# Fitting a nanobody to a charged surface on OmpA

This site on the cell envelope biogenesis protein OmpA from Hymenobacteraceae mixes acidic and basic side chains with amides and a few hydrophobic residues, spread mostly over helices and loops. Covering polar groups strips away their water, so a binder must repay that cost while fitting an uneven surface.

The target sequence, possibly one domain of the protein: MKFNFFKASLSLVLCSSLMASCVSSKKYEDLQASKEALEREQAASKQKVDELSTSLKDREQKLAEMERAMNEQQKILDNLKNEVNSALQGFNQGDLSVSVKDGKVYVSMSDKLLFATGSTKVNTGGQKAINQLVDVLKKNQEVGVMVEGHTDDVSVAGGMKYMSDNWDLSVLRATEITRMMTQKGLSPDRVTPAGRSYYMPVDTGRTPEAKAKNRRTEIILTPDFSEVYKIIGLQS

The starting nanobody: QLQLVESGGGLVQAGGSMRLSCAASGSIYAAVIGWHRQAPGKQRELVAAILGSLTKYDDSVKGRFTISRDNTKNTVYLQMNSLKVEDTAVYYCARVRRGPPDKIYWGQGTQVTVSS

Predicted complex (target, then binder):
């Protein structure tokens, strides 16, 4: 019995030490498994952050390209306006004005500058203004041109051959200006005549001064921005 | 009629540099000007384009070629560095006027030959 008691006591102490080591080893293995799961989760989160960061960088680059394109369009418009102003600076502001609106340059010319009352024949002052404008347009090949005729609300007298109303008057005046531009060397595929009759007044008053403002030809210069958008890949 | 005249082509050794010029007869301020090239037996391909400060390059020339302009001379340049034998082609200057119909104005071309 004494020998067996010693063996049993030694076995119990040895088994208890091995069980304490097994519990400590299992705790270490559970911690290791938790660490590896957190590392995988952290790696997945980092991959998602990297993907979002790349996407954000691409969007920021696209916005910067768009901003540069918009600035180039504004520079082109401002330069065109300045060239037109320089070419036409010899005319009174009441007879001729230059403005920028909605991505276009508007050259407004009074009927007094361009025509005799009720006539479609361009006078000497009108010929000079048109010639100077065409010189600018020949240098600026990427600009489309619309010639838009406007009248006041006074009816055109009946009996004029091929001219029944203010629609006809406005279109025929625009056509004569267009014909003069092409005769001076503006390419015909760049210019369009149009008429608005009296329905697009700049002054709705009934005074002679208001009617005089409405009797005008608007020469509308439209730069072609489609190539800007193609360069930056933003438009179809 | 708008005219485009290329110059500056010739023979160069691989790894060398060359500058092409494209002189336009009218203002280039608002113009999109492109350099294209055509190797023997291949289709003409866009190399680079410029509008104002905006530039675009084919991937095969990125970092080696630089397009630039001088508005006072109405001239566009293509600086070609680190030239390779595969850059051998006729180089054309092009200007596109959009409208009904679209028009493409081409120069006569200038030969670039890169020898190994």
């Amino acid at each position: 019995m004494k020998f067996n008691f010693f063996k049993a006591s030694l076995s119990l102490v040895l088994c208890s030490s091995l069980m304490a080591s097994c519990v400590s080893s299992k705790k270490y293995e559970d911690l290791q498994a938790s660490k590896e799961a957190l590392e995988r989760e952290q790696a997945a989160s980092k991959q998602k952050v990297d993907e979002l960061s790349t996407s954000l960088k691409d969007r920021e680059q696209k916005l910067a390209e768009m901003e540069r394109a918009m600035n180039e369009q504004q520079k082109i418009l401002d330069n065109l306006k300045n060239e037109v102003n320089s070419a036409l600076q010899g005319f009174n502001q009441g007879d001729l004005s230059v403005s920028v609106k909605d991505g276009k340059v508007y050259v407004s010319m009074s009927d007094k500058l361009l025509f005799a009352t009720g006539s479609t024949k361009v006078n000497t002052g009108g010929q000079k203004a048109i010639n100077q404008l065409v010189d600018v347009l020949k240098k600026n090949q990427e600009v489309g041109v619309m010639v838009e005729g406007h009248t006041d609300d006074v009816s055109v007298a009946g009996g004029m051959k091929y001219m029944s109303d203010n629609w006809d008057l406005s279109v025929l005046r625009a056509t004569e200006i267009t014909r003069m531009m092409t005769q001076k060397g503006l390419s015909p595929d760049r210019v369009t005549p149009a008429g608005r009759s009296y329905y697009m007044p700049v002054d709705t008053g009934r005074t002679p001064e208001a009617k005089a403002k409405n009797r005008r030809t608007e020469i509308i210069l439209t730069p072609d921005f489609s190539e800007v958008y193609k360069i930056i890949g933003l438009q179809s | 009629q708008l005219q485009l005249v290329e110059s500056g082509g010739g023979l160069v050794q691989a790894g060398g540099s060359m500058r092409l010029s494209c002189a336009a007869s009218g203002s280039i301020y608002a113009a999109v000007i492109g350099w294209h090239r055509q190797a023997p037996g291949k289709q003409r391909e866009l190399v680079a384009a410029i509008l104002g400060s905006l530039t675009k390059y084919d991937d095969s020339v990125k970092g080696r070629f630089t397009i630039s302009r001088d508005n006072t001379k109405n001239t566009v340049y293509l600086q070609m560095n680190s030239l390779k034998v595969e850059d051998t082609a006729v180089y054309y200057c092009a200007r596109v006027r959009r409208g009904p119909p679209d028009k493409i104005y081409w120069g006569q071309g200038t030969q670039v030959t890169v020898s190994s």

Every structure and binding outcome here is computed rather than measured. Numbering runs sequentially along each chain, without an antibody scheme. Each candidate changes the nanobody's binding loops (CDRs) and is compared with the baseline, the best design so far.

## A49W

The binder's Ala49, in CDR2, has no steady contact with the target. With tryptophan there, the candidate is predicted to bind better and becomes the baseline.

Trp49 lies against the target's Glu227 and Ile231, probably bridging a gap that alanine cannot span. Other contacts rearrange too, with binder Lys56 gaining a salt bridge to target Glu65.

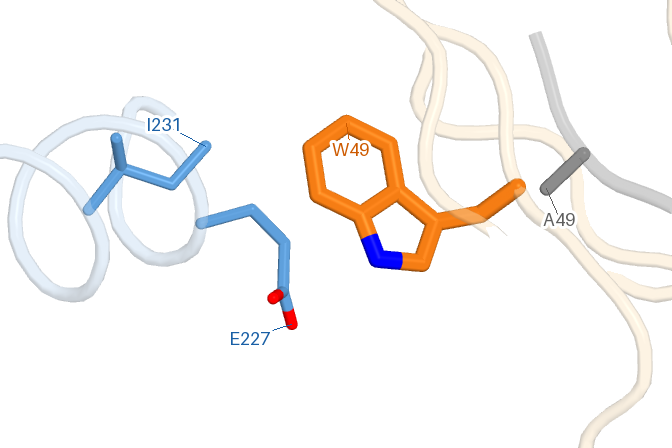
A49W beside Glu227 and Ile231, with the old side chain gray, the new one orange and target residues blue. Each close-up shows one of several predicted models, with close polar atoms joined by dashes; the description keeps to bonds found in a majority of the models.

## A30M

In CDR1, Ala30 only grazes the target's Ile76 and Glu142. The modelled interface improves with methionine, and the change is kept.

Met30 nestles among target residues Ile76, Leu80, Asn140, Val143 and Pro223. Filling this largely nonpolar pocket is the likely benefit.

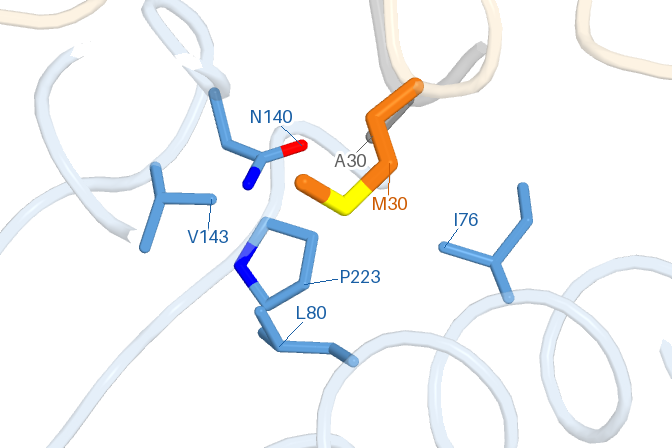
A30M with target residues Ile76, Leu80, Asn140, Val143 and Pro223.

## Y29S

The neighbouring Tyr29 rests on target Asn79 and hydrogen-bonds to Glu83. Serine is predicted to be neutral, so the baseline keeps tyrosine.

Ser29 merely brushes target Asn140, suggesting that the lost contacts contribute little.

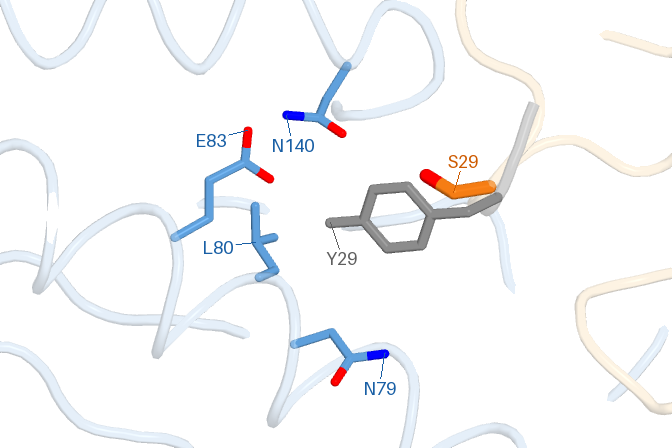
Y29S with target residues Asn79, Leu80, Glu83 and Asn140.

## M30Y/K56R/P101V/D102P

The binder's Met30 occupies the pocket, Lys56 in CDR2 pairs with target Glu65, and Pro101 and Asp102 in CDR3 make no lasting target contact. This candidate is expected to be a stronger binder, and all four changes carry forward.

Tyr30 retains the pocket contacts except Pro223 and adds hydrogen bonds to the target's Asn79, Glu83 and Leu80 backbone. Arg56 trades the salt bridge for contact with target Ile231, while Val101 and Pro102 remain uninvolved. Tyrosine's ring and hydroxyl offer a plausible explanation, though no change is isolated.

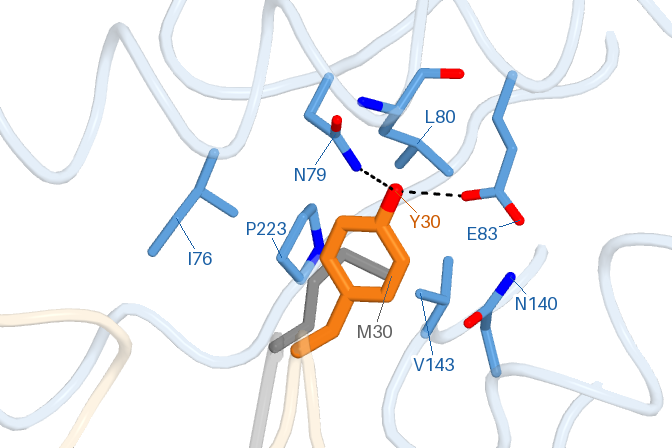
M30Y with target residues including Ile76, Asn79, Leu80 and Glu83.

## G52E/S53G/R97P

In CDR2, Gly52 skims target Glu72, which Ser53 holds with hydrogen bonds. In CDR3, Arg97 touches target Gln141, hydrogen-bonds to Ser187 and pairs with Asp189. Changing all three is predicted to be highly damaging, and the baseline stands.

No reliable pose emerges, so contacts cannot explain the result. An acid beside Glu72, a missing serine hydroxyl or a proline-constrained loop could each contribute.

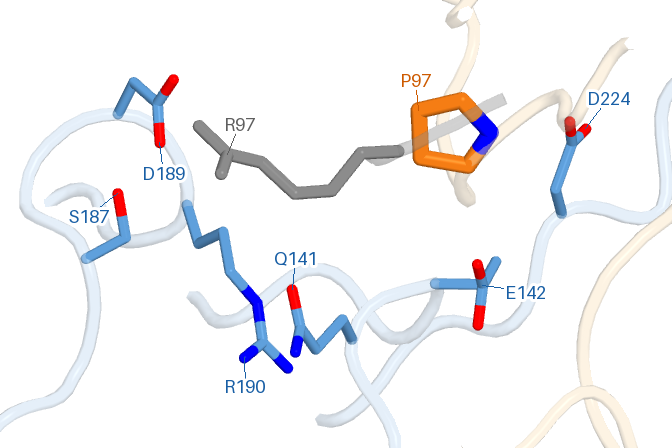
R97P laid onto the earlier design's pose, near target Gln141, Ser187 and Asp189.

## W49S

The binder's Trp49 lies against target Glu227 and Ile231. Serine is predicted to be tolerated, with no clear gain, so tryptophan stays.

Ser49 hydrogen-bonds to Glu227, which binder Val32 and Leu51 now also touch. Engaging that glutamate may therefore matter more than bulk.

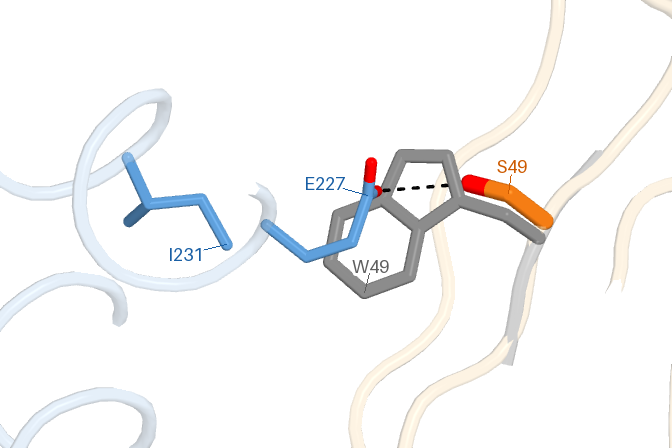
W49S with target residues Glu227 and Ile231.

## R56K/R97L/G99R

Binder Arg56 touches target Ile231. In CDR3, Arg97 engages target Gln141, Ser187 and Asp189, while Gly99 scarcely reaches Asp189 and Arg190. Together the changes are predicted to be beneficial, giving a new baseline.

Lys56 recovers its salt bridge to target Glu65, and Leu97 settles against Gln141 and Glu142. Arg99 hydrogen-bonds to Gln141 and takes over pairing with Asp189, which binder Lys103 releases. This division of packing and charge pairing may suit the target's loops, but credit belongs to the set.

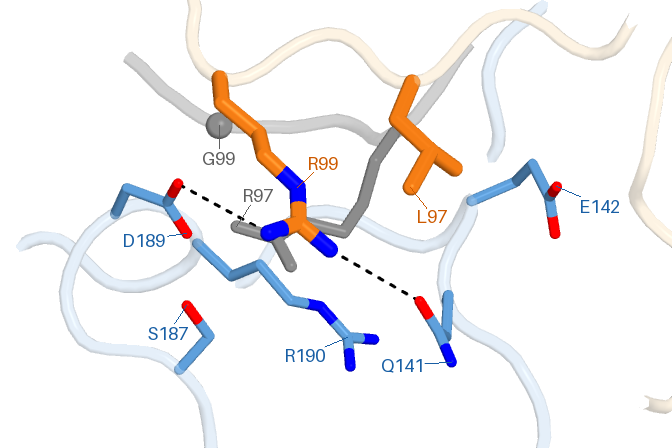
R97L/G99R with target residues including Gln141, Glu142 and Asp189.

## L51Y

Leu51 in CDR2 leans on the target's Ile76. With tyrosine, the candidate is predicted to bind far worse, so leucine remains.

Tyr51 keeps that contact, reaches target Phe225 and Val228, and hydrogen-bonds to the Asp224 backbone. However, binder Arg99 loses its hydrogen bond and salt bridge. Accommodating the ring may cost more elsewhere than it earns locally.

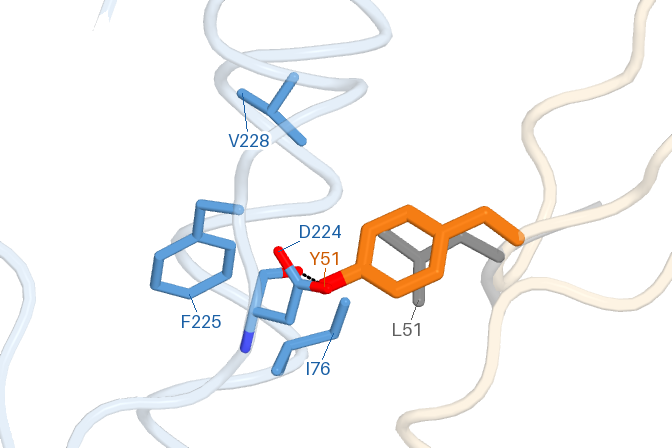
L51Y with target residues Ile76, Asp224, Phe225 and Val228.

## Y30A

The binder's Tyr30 fills the pocket and hydrogen-bonds to target Asn79, Glu83 and the Leu80 backbone. The modelled interface deteriorates sharply with alanine, and the change is dropped.

Ala30 makes only glancing contact with target Ile76 and Glu142, and binder Arg99 loses its hydrogen bond to Gln141. This single change points to Tyr30 as an anchor, without separating the value of its ring from that of its hydroxyl.

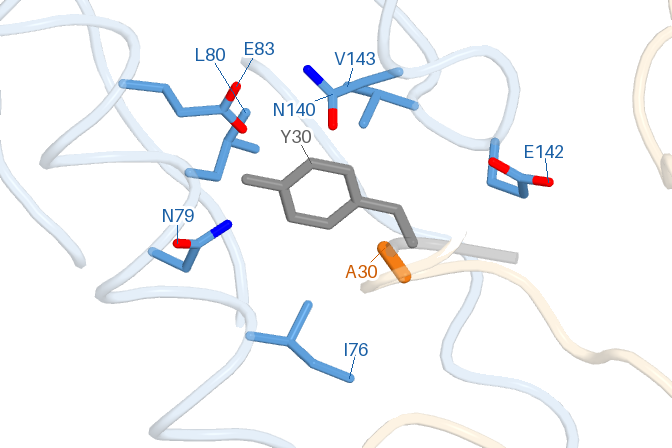
Y30A with target residues including Ile76, Leu80, Glu83 and Glu142.

## Y30L/A31G/L97R

Beside the pocket-filling Tyr30, binder Ala31 touches target Glu142, while Leu97 covers Gln141 and Glu142. This candidate is expected to be a much weaker binder and is set aside.

Its placement is too uncertain to read contacts from. Leucine cannot make tyrosine's side-chain hydrogen bonds and glycine may loosen CDR1, but the cause is unresolved.

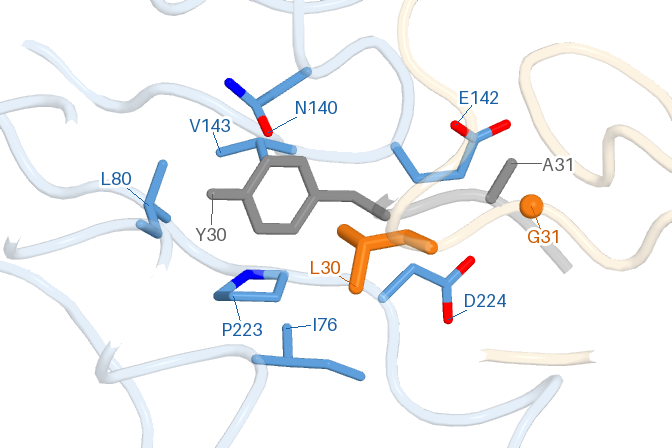
Y30L/A31G with target residues including Ile76, Leu80, Glu142 and Val143.

## Y29S/Y30I/L97R

Binder Tyr29 rests on target Asn79, Tyr30 sits in the pocket, and Leu97 meets target Gln141 and Glu142. The combination is predicted to be strongly deleterious, leaving the baseline unchanged.

The pose shifts. Ser29 makes little contact, and Ile30 keeps only the target's Ile76 and Asn140. Arg97 pairs with target Asp189 but approaches the like-charged Arg190. An underfilled pocket, lost hydrogen bonds and repulsion are all possible causes.

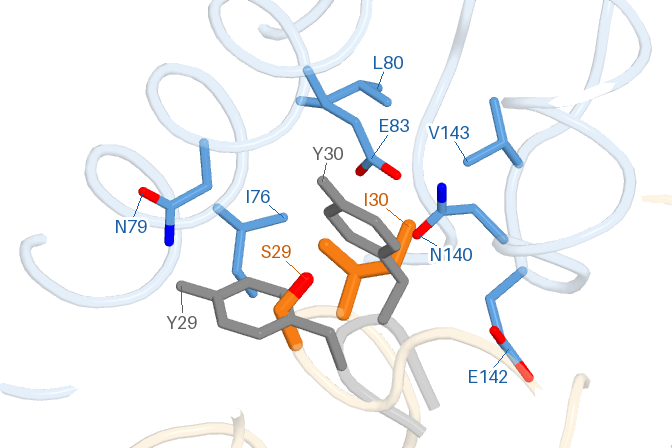
Y29S/Y30I with target residues including Ile76, Asn79, Glu83 and Asn140.

## W49A/L97R/P102D

These changes restore starting residues in place of Trp49, which touches target Glu227 and Ile231, Leu97, which touches Gln141 and Glu142, and Pro102, which has no steady partner. The candidate is predicted to bind much worse and is not kept.

Ala49 and Asp102 make no stable target contact. Arg97 regains target Asp189, but binder Arg99 and Lys56 lose their salt bridges. The two arginines may compete for one acid, although losing tryptophan could matter as much.

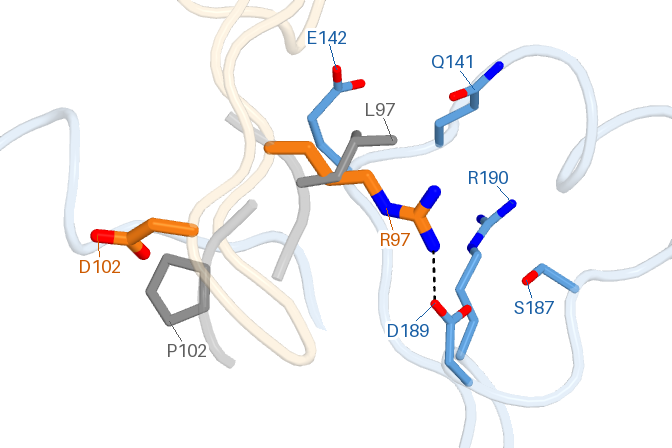
L97R/P102D with target residues including Gln141, Glu142 and Asp189.

## W49K

Here lysine replaces the binder's Trp49, next to target Glu227 and Ile231. The change is predicted to be severely damaging, and tryptophan is retained.

Lys49 touches Ile231 but forms no salt bridge with Glu227. Elsewhere, binder Ala31, Leu51 and Lys56 lose their previous partners. Partly burying an unpaired charge could explain why lysine fares poorly where serine is tolerated in an earlier baseline.

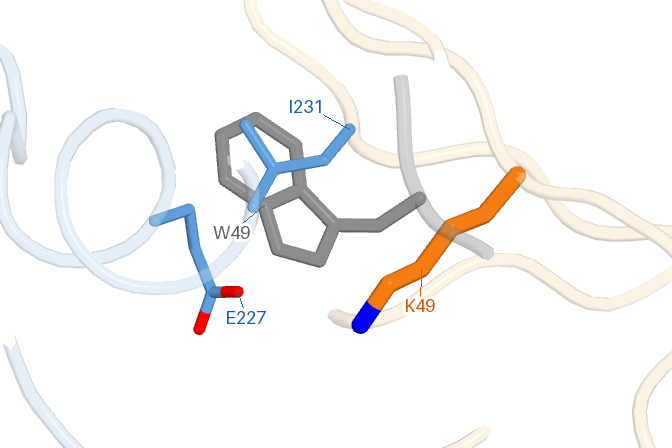
W49K with target residues Glu227 and Ile231.

## Y30V/S53Y/L54N/R95K

Binder Tyr30 fills the pocket. In CDR2, Ser53 hydrogen-bonds to target Glu72 and Leu54 lies along Arg68, Ala69 and Glu72, while Arg95 in CDR3 pairs with target Glu142. With all four replaced, the modelled interface deteriorates greatly, and the baseline holds.

There is no dependable pose to interpret. Disturbing all three loops may remove too much support, but no single change can be blamed.

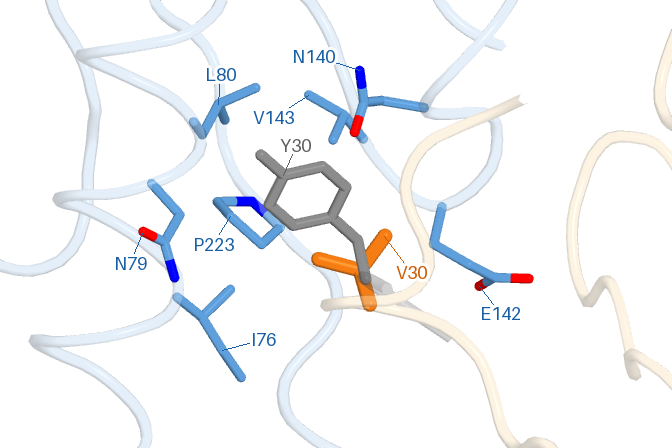
Y30V with target residues including Ile76, Leu80, Asn140 and Val143.

## What this target wants

The best design carries A30Y/A49W/R97L/G99R/P101V/D102P. It is predicted to bind far better than the starting nanobody, with a confidently modelled interface.

Its sequence: QLQLVESGGGLVQAGGSMRLSCAASGSIYYAVIGWHRQAPGKQRELVAWILGSLTKYDDSVKGRFTISRDNTKNTVYLQMNSLKVEDTAVYYCARVLRRPVPKIYWGQGTQVTVSS

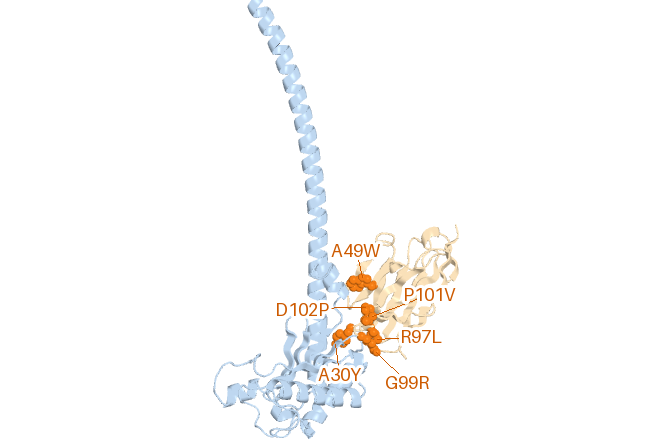
The final complex, with the target pale blue, the binder pale orange and side chains that differ from the start as orange spheres.

The predictions most clearly favor tyrosine at binder position 30, filling the pocket around target Ile76, Leu80 and Val143 while hydrogen-bonding to nearby polar groups. Position 49 does best with an uncharged side chain that engages target Glu227, as tryptophan and serine do. Position 51 prefers leucine to tyrosine, whereas position 29 tolerates a small residue.

The favored design also pairs binder Lys56, Arg95, Arg98 and Arg99 with target Glu65, Glu142, Asp224 and Asp189, respectively. Binder Leu97 covers target Gln141 and Glu142, and Ser53 and Leu54 hold the helix around Glu72, though none of these roles is tested alone.

The models argue against emptying the pocket, placing lysine at 49 merely because an acid is near, or adding bulk that wins local contacts at the expense of salt bridges elsewhere.